Scientist: The target is a bacterial PD-(D/E)XK endonuclease-like domain-containing protein, possibly just one domain of it: MKRYFLFDPNSVEPFKISRSKIDLFLECPRCFYFDRRLGIKRPGFPAFSLNSAVDALLKNEFDLLRKDGQPHQLMVKYKIDAVPFVHPDLGIWRDDAHRYTGAKTLHQETNLIVDGIIDDIWIDKAGNLIMVDYKSTSTQKEISLEDQYKQGYKRQIEIYQWIFRQKGFPVSSTGYFVFANAGRARDSFDGRLEFEMSIVPHIGDDSWIAPTLFKIKDCLRVDELPEPAVDCEYCTFTTSVTKPNPWG

The starting design is an 89-residue minibinder: SNIEMAEKKVEGKVKEAKDLFGEEKGKLFADIRNIILIYVNGKEISEKDYEKFAKIFKSFNPDELNQAFKLLSALYELWKYKKMEKARQ

Co-folded model of the target and the binder:
């Protein structure tokens, strides 16, 4: 089964662009073009498998509170007046069955379907959705979106806010990251890790998303290879090994 | 190991080229791999090898060029893993 297609400038069918591919475009338009138009993937070097276990356990923990209609004690500690959101499609939006689902919306003007697999949603007393993302780390630095977690984390929340607004939900401008930071202070491993839990807010701005979708469409529909980002390591590597530049 | 997996992926892309374009063209892809492995292993590519590489690339049609970029992507992955391992030593 083909999960996605390469962009065909001659097709009238909607083309799916995931949150991660929007990030790829912003990181390097040339790597994006290779991936989406030509089928040439830049290799990823993800950090690991333990993050998936933490994410799954956090989802289970919040699902128990969702069932009871109660806030998590961490939300109470951070004075967040909200509860986990109940919705029959939440499992689809989170891709709980691992069938490559997610939250989707069609942007009519570009004929692009924007999608993303979310972690969680809370709801405040006014009925506004609050987009939530789980992050696991192992750092001795203070947890901060400004120092440690580059603009990519902020864009992730903002894209989710945009998707759910396009789907017709009222969405709070405040999203949250739930950080699980692995502690290293224990005397022995004992088969256990202890995590320091924190919540970091982000007041999102989604106004950049629609203009970026137009730029993505413009990039995809031409045959000309876009200029790379100046700091793209992959494009620097390919230039270094192909003197002169084989792309012209 | 990651390096062993990446090495197998590189060899897989050369084999794919032989399967797609025949044995003679596949040898050109093997030559590209050998030249770029010089750089991957931390050495400078000679002017003579750059000239050979450039001639091979200019001879490729669009389908062969797409396959060549897939081989370059696999070689980039190998380079990254070797670079990461060297930084740990």
């Amino acid at each position: 089964m083909k999960r996605y297609f390469l962009f065909d400038p001659n097709s009238v069918e909607p083309f799916k662009i995931s949150r991660s591919k929007i990030d790829l475009f912003l990181e390097c338009p040339r790597c994006f073009y290779f991936d989406r138009r030509l089928g040439i993937k830049r290799p990823g070097f993800p950090a690991f498998s333990l993050n998936s276990a933490v994410d799954a356990l956090l989802k289970n923990e919040f699902d128990l509170l969702r069932k009871d209609g109660q806030p998590h004690q961490l939300m109470v500690k951070y004075k967040i007046d909200a509860v986990p959101f109940v919705h029959p499609d939440l499992g689809i939006w989170r891709d709980d069955a691992h069938r490559y689902t997610g939250a989707k919306t069609l942007h009519q003007e570009t004929n692009l379907i924007v999608d993303g697999i979310i972690d969680d949603i809370w709801i405040d007393k006014a009925g506004n959705l609050i987009m939530v993302d789980y992050k696991s780390t192992s750092t001795q630095k203070e947890i901060s979106l400004e120092d440690q977690y580059k603009q990519g984390y902020k864009r992730q929340i903002e894209i989710y806010q945009w998707i759910f607004r396009q789907k017709g939900f009222p969405v709070s401008s405040t999203g949250y990251f739930v950080f699980a930071n692995a502690g290293r202070a224990r005397d022995s491993f004992d088969g256990r890790l202890e995590f320091e839990m924190s919540i970091v807010p982000h007041i999102g701005d989604d106004s950049w998303i629609a203009p970026t979708l137009f730029k993505i469409k413009d990039c995809l529909r031409v045959d000309e290879l876009p200029e790379p980002a100046v700091d793209c390591e992959y494009c620097t590597f390919t230039t270094s090994v192909t003197k002169p530049n084989p792309w012209g | 190991s990651n390096i062993e997996m990446a090495e197998k992926k590189v060899e897989g892309k050369v084999k794919e080229a032989k399967d797609l374009f025949g044995e003679e063209k596949g040898k050109l892809f093997a030559d590209i791999r050998n030249i770029i492995l010089i750089y991957v292993n931390g050495k400078e590519i000679s002017e003579k090898d750059y000239e050979k590489f450039a001639k091979i690339f200019k001879s490729f049609n669009p389908d062969e060029l797409n396959q060549a970029f897939k081989l370059l992507s696999a070689l980039y992955e190998l380079w990254k893993y070797k670079k990461m391992e060297k930084a740990r030593q």

Where do they meet?

Colleague: Mostly along a helical stretch of the target carrying Glu233, Tyr234, Phe237, Val241 and Thr242, and at loop residues including Ile40, Pro43, Phe45 and Trp247. The binder covers this largely nonpolar surface with helices 2, 3 and 4. All structures and binding outcomes here are predictions, with no experimental measurements behind them.

Scientist: Each round is compared with the parent, the best design so far. The first mutation is Tyr76Leu, in binder helix 4. The tyrosine lies against target Pro43, Phe45, Glu233, Tyr234 and Phe237, and hydrogen-bonds to Glu233. Does leucine strengthen or weaken the complex?

Colleague: It is predicted to weaken it, and the variant has no reliable placement on the target. Leucine probably cannot replace the broad ring and its hydroxyl.

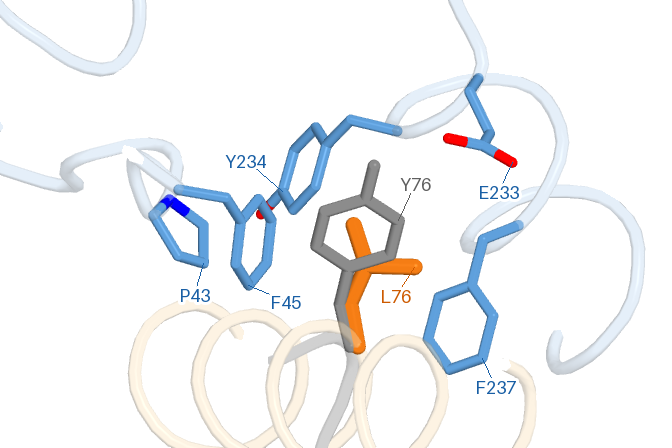
Tyr76Leu laid onto the parent's pose, with the old side chain gray, the new one orange, and target Pro43, Phe45, Glu233, Tyr234 and Phe237 blue. The close-ups each come from a single predicted structure, whose polar contacts are dashed; the description keeps to bonds found in a majority of the models.

Scientist: In the same helix, Ser73 hydrogen-bonds to the backbone of target Lys41 and touches Tyr234. Is Ser73Arg worth pursuing for binding?

Colleague: No, its predicted binding is worse, and how it docks is uncertain. A long, charged arginine may not fit where serine sits so near the target's backbone.

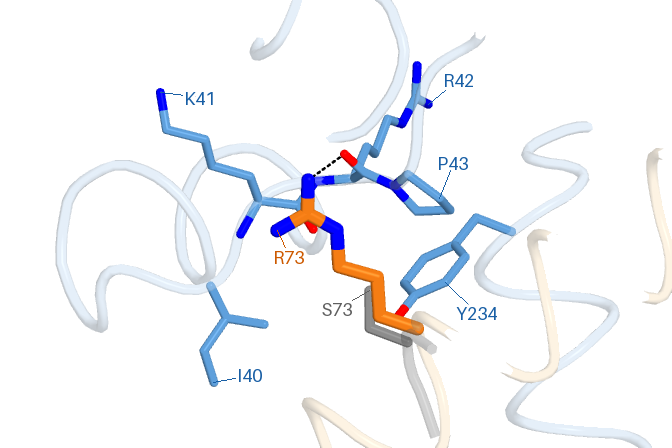
Ser73Arg with target Ile40, Lys41, Arg42, Pro43 and Tyr234.

Scientist: Tyr76Trp puts a larger ring where the binder's tyrosine meets target Pro43, Phe45 and the helix around Tyr234. Does it reduce the binder's hold?

Colleague: Yes, the computed hold is reduced, and no trustworthy arrangement emerges. Being aromatic is apparently not enough, so tyrosine's shape or its bond to target Glu233 may matter.

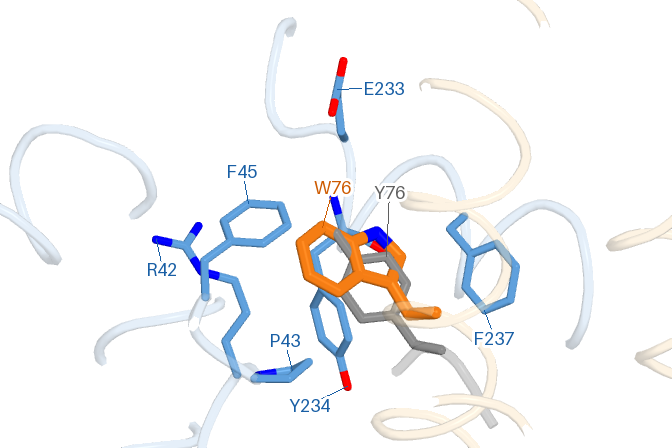
Tyr76Trp with target Arg42, Pro43, Phe45, Glu233, Tyr234 and Phe237.

Scientist: Tyr76Gly removes that side chain from between the target's loop and helix altogether. Is the complex stronger or weaker?

Colleague: Weaker, by prediction, with the binder's position unresolved. Glycine supplies neither the ring nor the hydroxyl, and its flexibility may also unsettle helix 4.

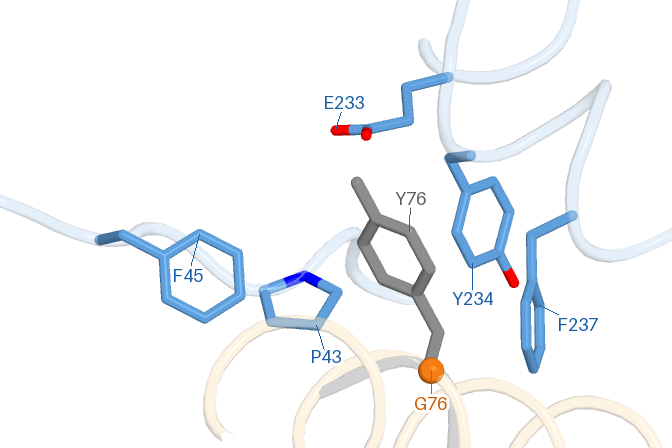
Tyr76Gly laid onto the parent's pose, with target Pro43, Phe45, Glu233, Tyr234 and Phe237.

Scientist: Tyr76Ile offers those same target residues a branched hydrocarbon. Is that variant worth pursuing?

Colleague: No, it is expected to bind worse, and its contacts cannot be assigned with confidence. As with leucine, nonpolar bulk seems a poor substitute for a flat ring with a polar tip.

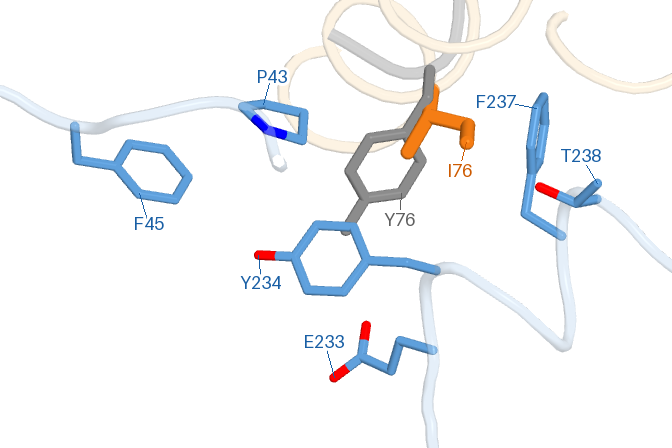
Tyr76Ile with target Pro43, Phe45, Glu233, Tyr234, Phe237 and Thr238.

Scientist: Phe57, in binder helix 3, only grazes target Pro246. Does Phe57Leu loosen the hold?

Colleague: Yes, the modelled hold is looser, with no dependable docking, so the starting design remains the parent. That faint contact doesn't explain the loss. The ring might help support the binder's own fold.

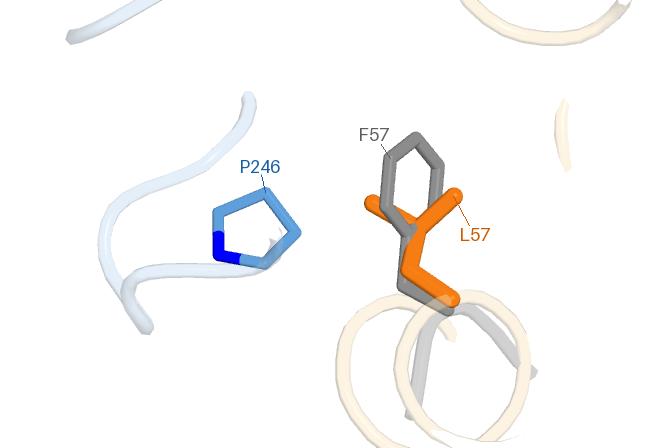
Phe57Leu with target Pro246.

Scientist: A turn earlier in helix 3, Phe53 rests on target Thr242. Does Phe53Ile strengthen or weaken the complex?

Colleague: It strengthens the predicted complex greatly, and this variant becomes the parent. Ile53 only brushes target Val241 and Thr242, but binder Leu75 now reaches target Phe237. Removing the bulky ring may let the helices settle better against the target, which would put the benefit beyond the mutated residue.

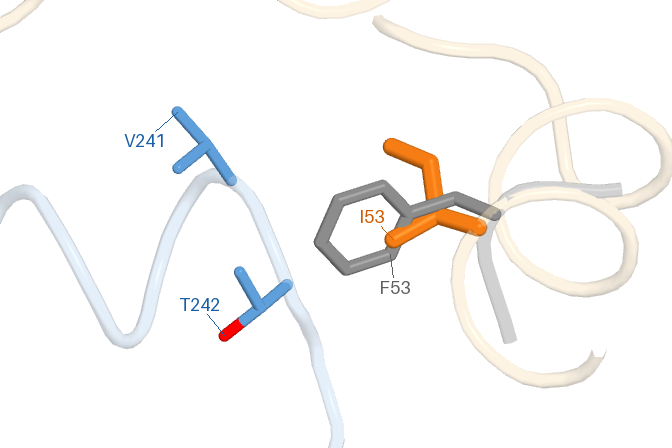
Phe53Ile with target Val241 and Thr242.

Scientist: Leu65, in binder helix 4, makes marginal contact with target Trp247. Is Leu65Lys worth pursuing?

Colleague: Yes, it is predicted to bind better, and it joins Phe53Ile in the parent. Lys65 lies more fully against Trp247. Lysine's long hydrocarbon stem can cover an indole ring while its charged tip stays near water, which plausibly suits this spot.

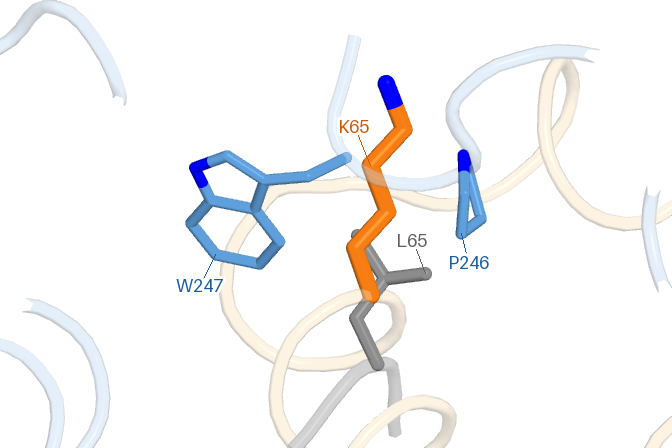
Leu65Lys with target Pro246 and Trp247.

Scientist: Farther along helix 4, Trp79 leans on target Glu233 and Phe237. Does Trp79Leu reduce the hold?

Colleague: Yes, the computed hold drops, so tryptophan stays. Leu79 keeps Phe237 but loses Glu233. Binder Lys83 also loses its salt bridge to Glu233, Lys80 its packing against that residue, and Tyr76 its contact with target Phe45. The large ring probably helps seat this whole end of the helix.

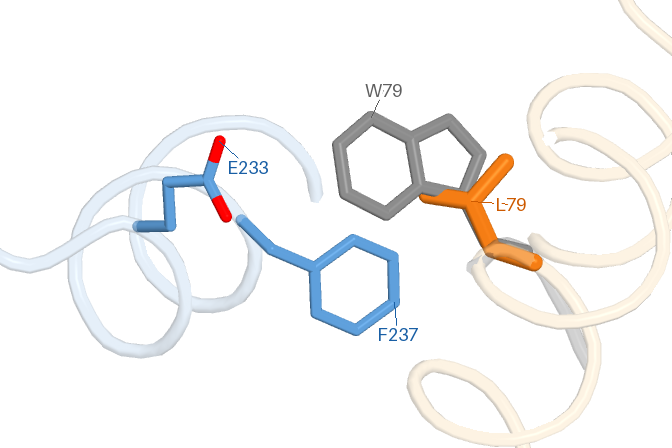
Trp79Leu with target Glu233 and Phe237.

Scientist: In binder helix 2, Ile36 touches target Val241. Does Ile36Ala make the complex stronger or weaker?

Colleague: Stronger, in the prediction, and the mutation is carried forward. Ala36 still touches Val241, and binder Tyr50 gains packing against target Ser240. A methyl group may allow a closer approach, and alanine's preference for helices could help too.

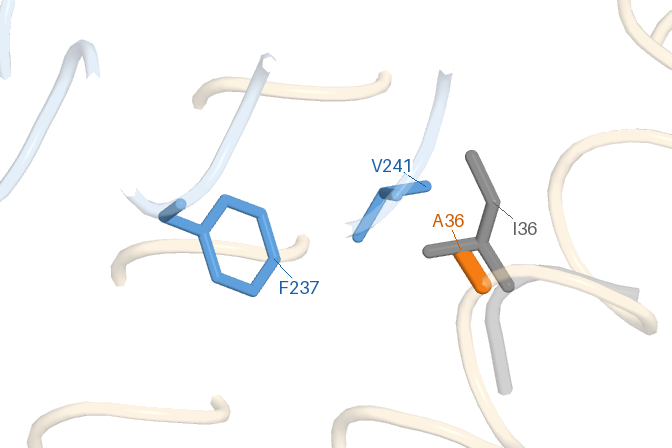
Ile36Ala with target Phe237 and Val241.

Scientist: Asn66, in binder helix 4, hydrogen-bonds to the backbone of target Leu38 and contacts Ile40. Is Asn66Ile worth pursuing?

Colleague: Yes, modelled binding improves, and it enters the parent. The hydrogen bond goes, but Ile66 nestles against both Leu38 and Ile40. Matching these nonpolar neighbors is probably worth more than a polar bond that has to compete with water.

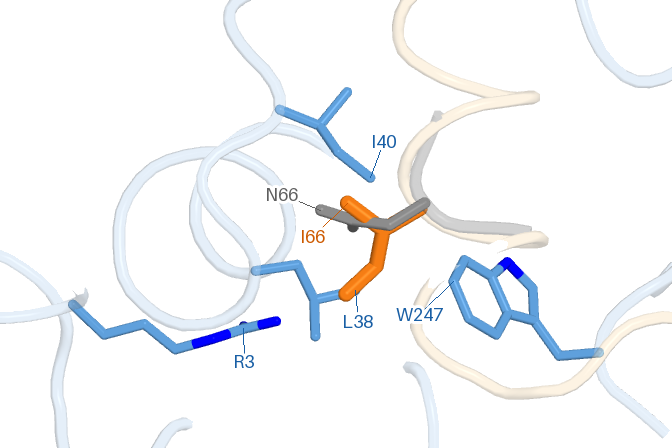
Asn66Ile with target Arg3, Leu38, Ile40 and Trp247.

Scientist: In this parent, Tyr76 still meets target Pro43, Phe45, Tyr234 and Phe237 and bonds to Glu233. Does Tyr76Gly reduce the hold in this setting?

Colleague: Yes, the predicted hold is reduced, and tyrosine is kept. Gly76 scarcely reaches Pro43 and Phe237. Binder Lys80 gains a hydrogen bond to target Tyr234, but binder Ser73 loses its own, and binder Glu77 and Trp79 part from target Phe45 and Glu233, respectively. The tyrosine appears to position its neighbors as well as making its own contacts.

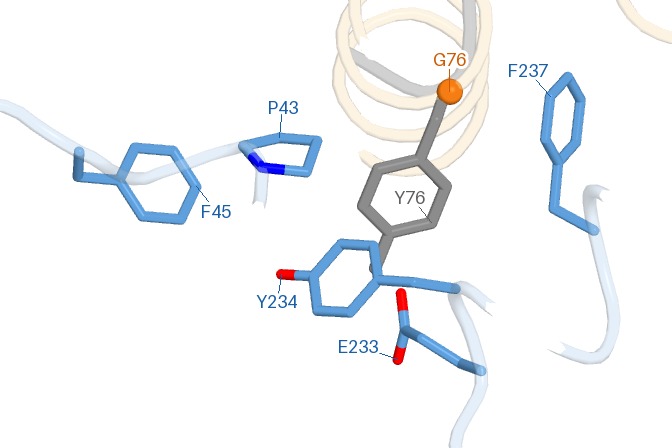
Tyr76Gly with target Pro43, Phe45, Glu233, Tyr234 and Phe237.

Scientist: Ile45, in a binder loop, sits against target Val241. Does Ile45Tyr strengthen or weaken the complex?

Colleague: Neither, as computed, so the parent stands. Tyr45 keeps the contact and adds a hydrogen bond to Val241's backbone, while binder Leu72 reaches target Thr242. The contacts don't explain why these additions bring no clear gain.

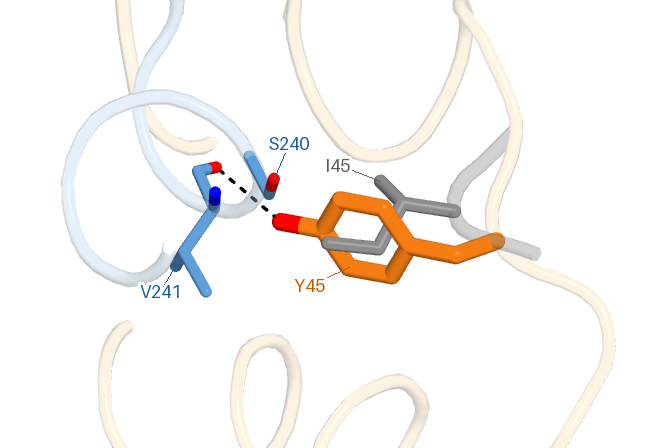
Ile45Tyr with target Ser240 and Val241.

Scientist: Leu75, in binder helix 4, rests on target Phe237. Is Leu75Phe worth pursuing?

Colleague: Not for binding, which is predicted to be about the same, so leucine stays. Phe75 meets the same Phe237, suggesting that either nonpolar side chain covers it adequately.

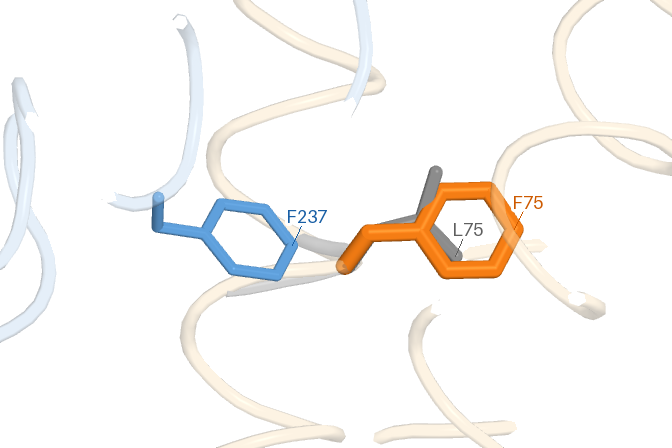
Leu75Phe with target Phe237.

Scientist: Tyr50, in binder helix 3, lies along target Ser240, Val241, Thr242 and Lys243 and hydrogen-bonds to Ser240's backbone. Does Tyr50Phe reduce the hold?

Colleague: No, the expected hold is essentially unaffected, and the parent is unchanged. Phe50 loses the hydrogen bond but keeps the packing, and binder Leu72 picks up target Thr242. The ring seems to matter more than the hydroxyl here.

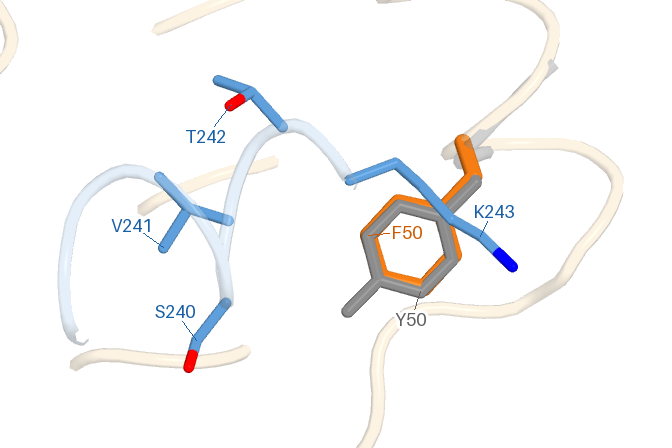
Tyr50Phe with target Ser240, Val241, Thr242 and Lys243.

Scientist: Which design is best overall?

Colleague: Ile36Ala/Phe53Ile/Leu65Lys/Asn66Ile, which has a confidently modelled interface and is predicted to bind far better than the start: SNIEMAEKKVEGKVKEAKDLFGEEKGKLFADIRNIALIYVNGKEISEKDYEKIAKIFKSFNPDEKIQAFKLLSALYELWKYKKMEKARQ

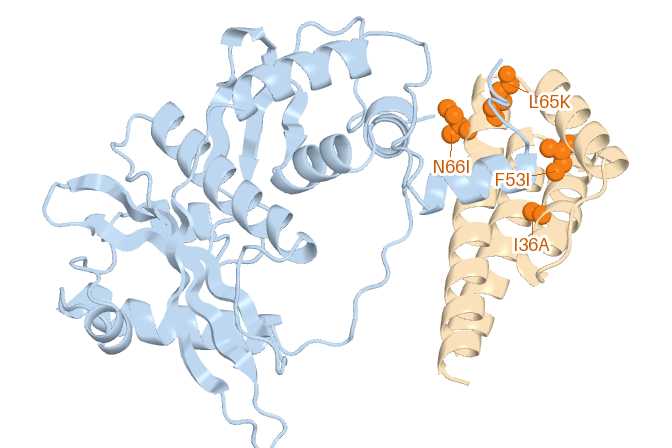
The whole final complex, with the target pale blue, the binder pale orange, and the side chains of Ile36Ala/Phe53Ile/Leu65Lys/Asn66Ile as orange spheres.

Scientist: What does this target want from a binder?

Colleague: The predictions favor an interface anchored by helix 4. Binder Tyr76 spans the target's Pro43 and Phe45 loop and the helix bearing Glu233, Tyr234 and Phe237. Beside it, the binder does better with a small serine than arginine at 73, and with a broad tryptophan than leucine at 79. Binder Lys80 and Lys83 form salt bridges to target Glu233, though no mutation tests them directly. Earlier in that helix, the predictions favor nonpolar isoleucine at 66 for target Leu38 and Ile40, and lysine at 65 for target Trp247, whose backbone it also hydrogen-bonds to in the final design.

Around target Val241 and Thr242, they favor less bulk at binder positions 36 and 53, with alanine at the first and isoleucine, the largest single gain, at the second. Position 50 accepts tyrosine or phenylalanine, while larger rings at 45 and 75 add nothing evident.

The mutations to avoid, on predicted binding, are leucine, isoleucine, tryptophan or glycine at 76, arginine at 73, and leucine in place of Phe57 or Trp79. Hydrogen bonds alone are a poor guide here, since computed binding holds steady with one added at 45 or removed at 50, and improves when one is traded for nonpolar contact at 66.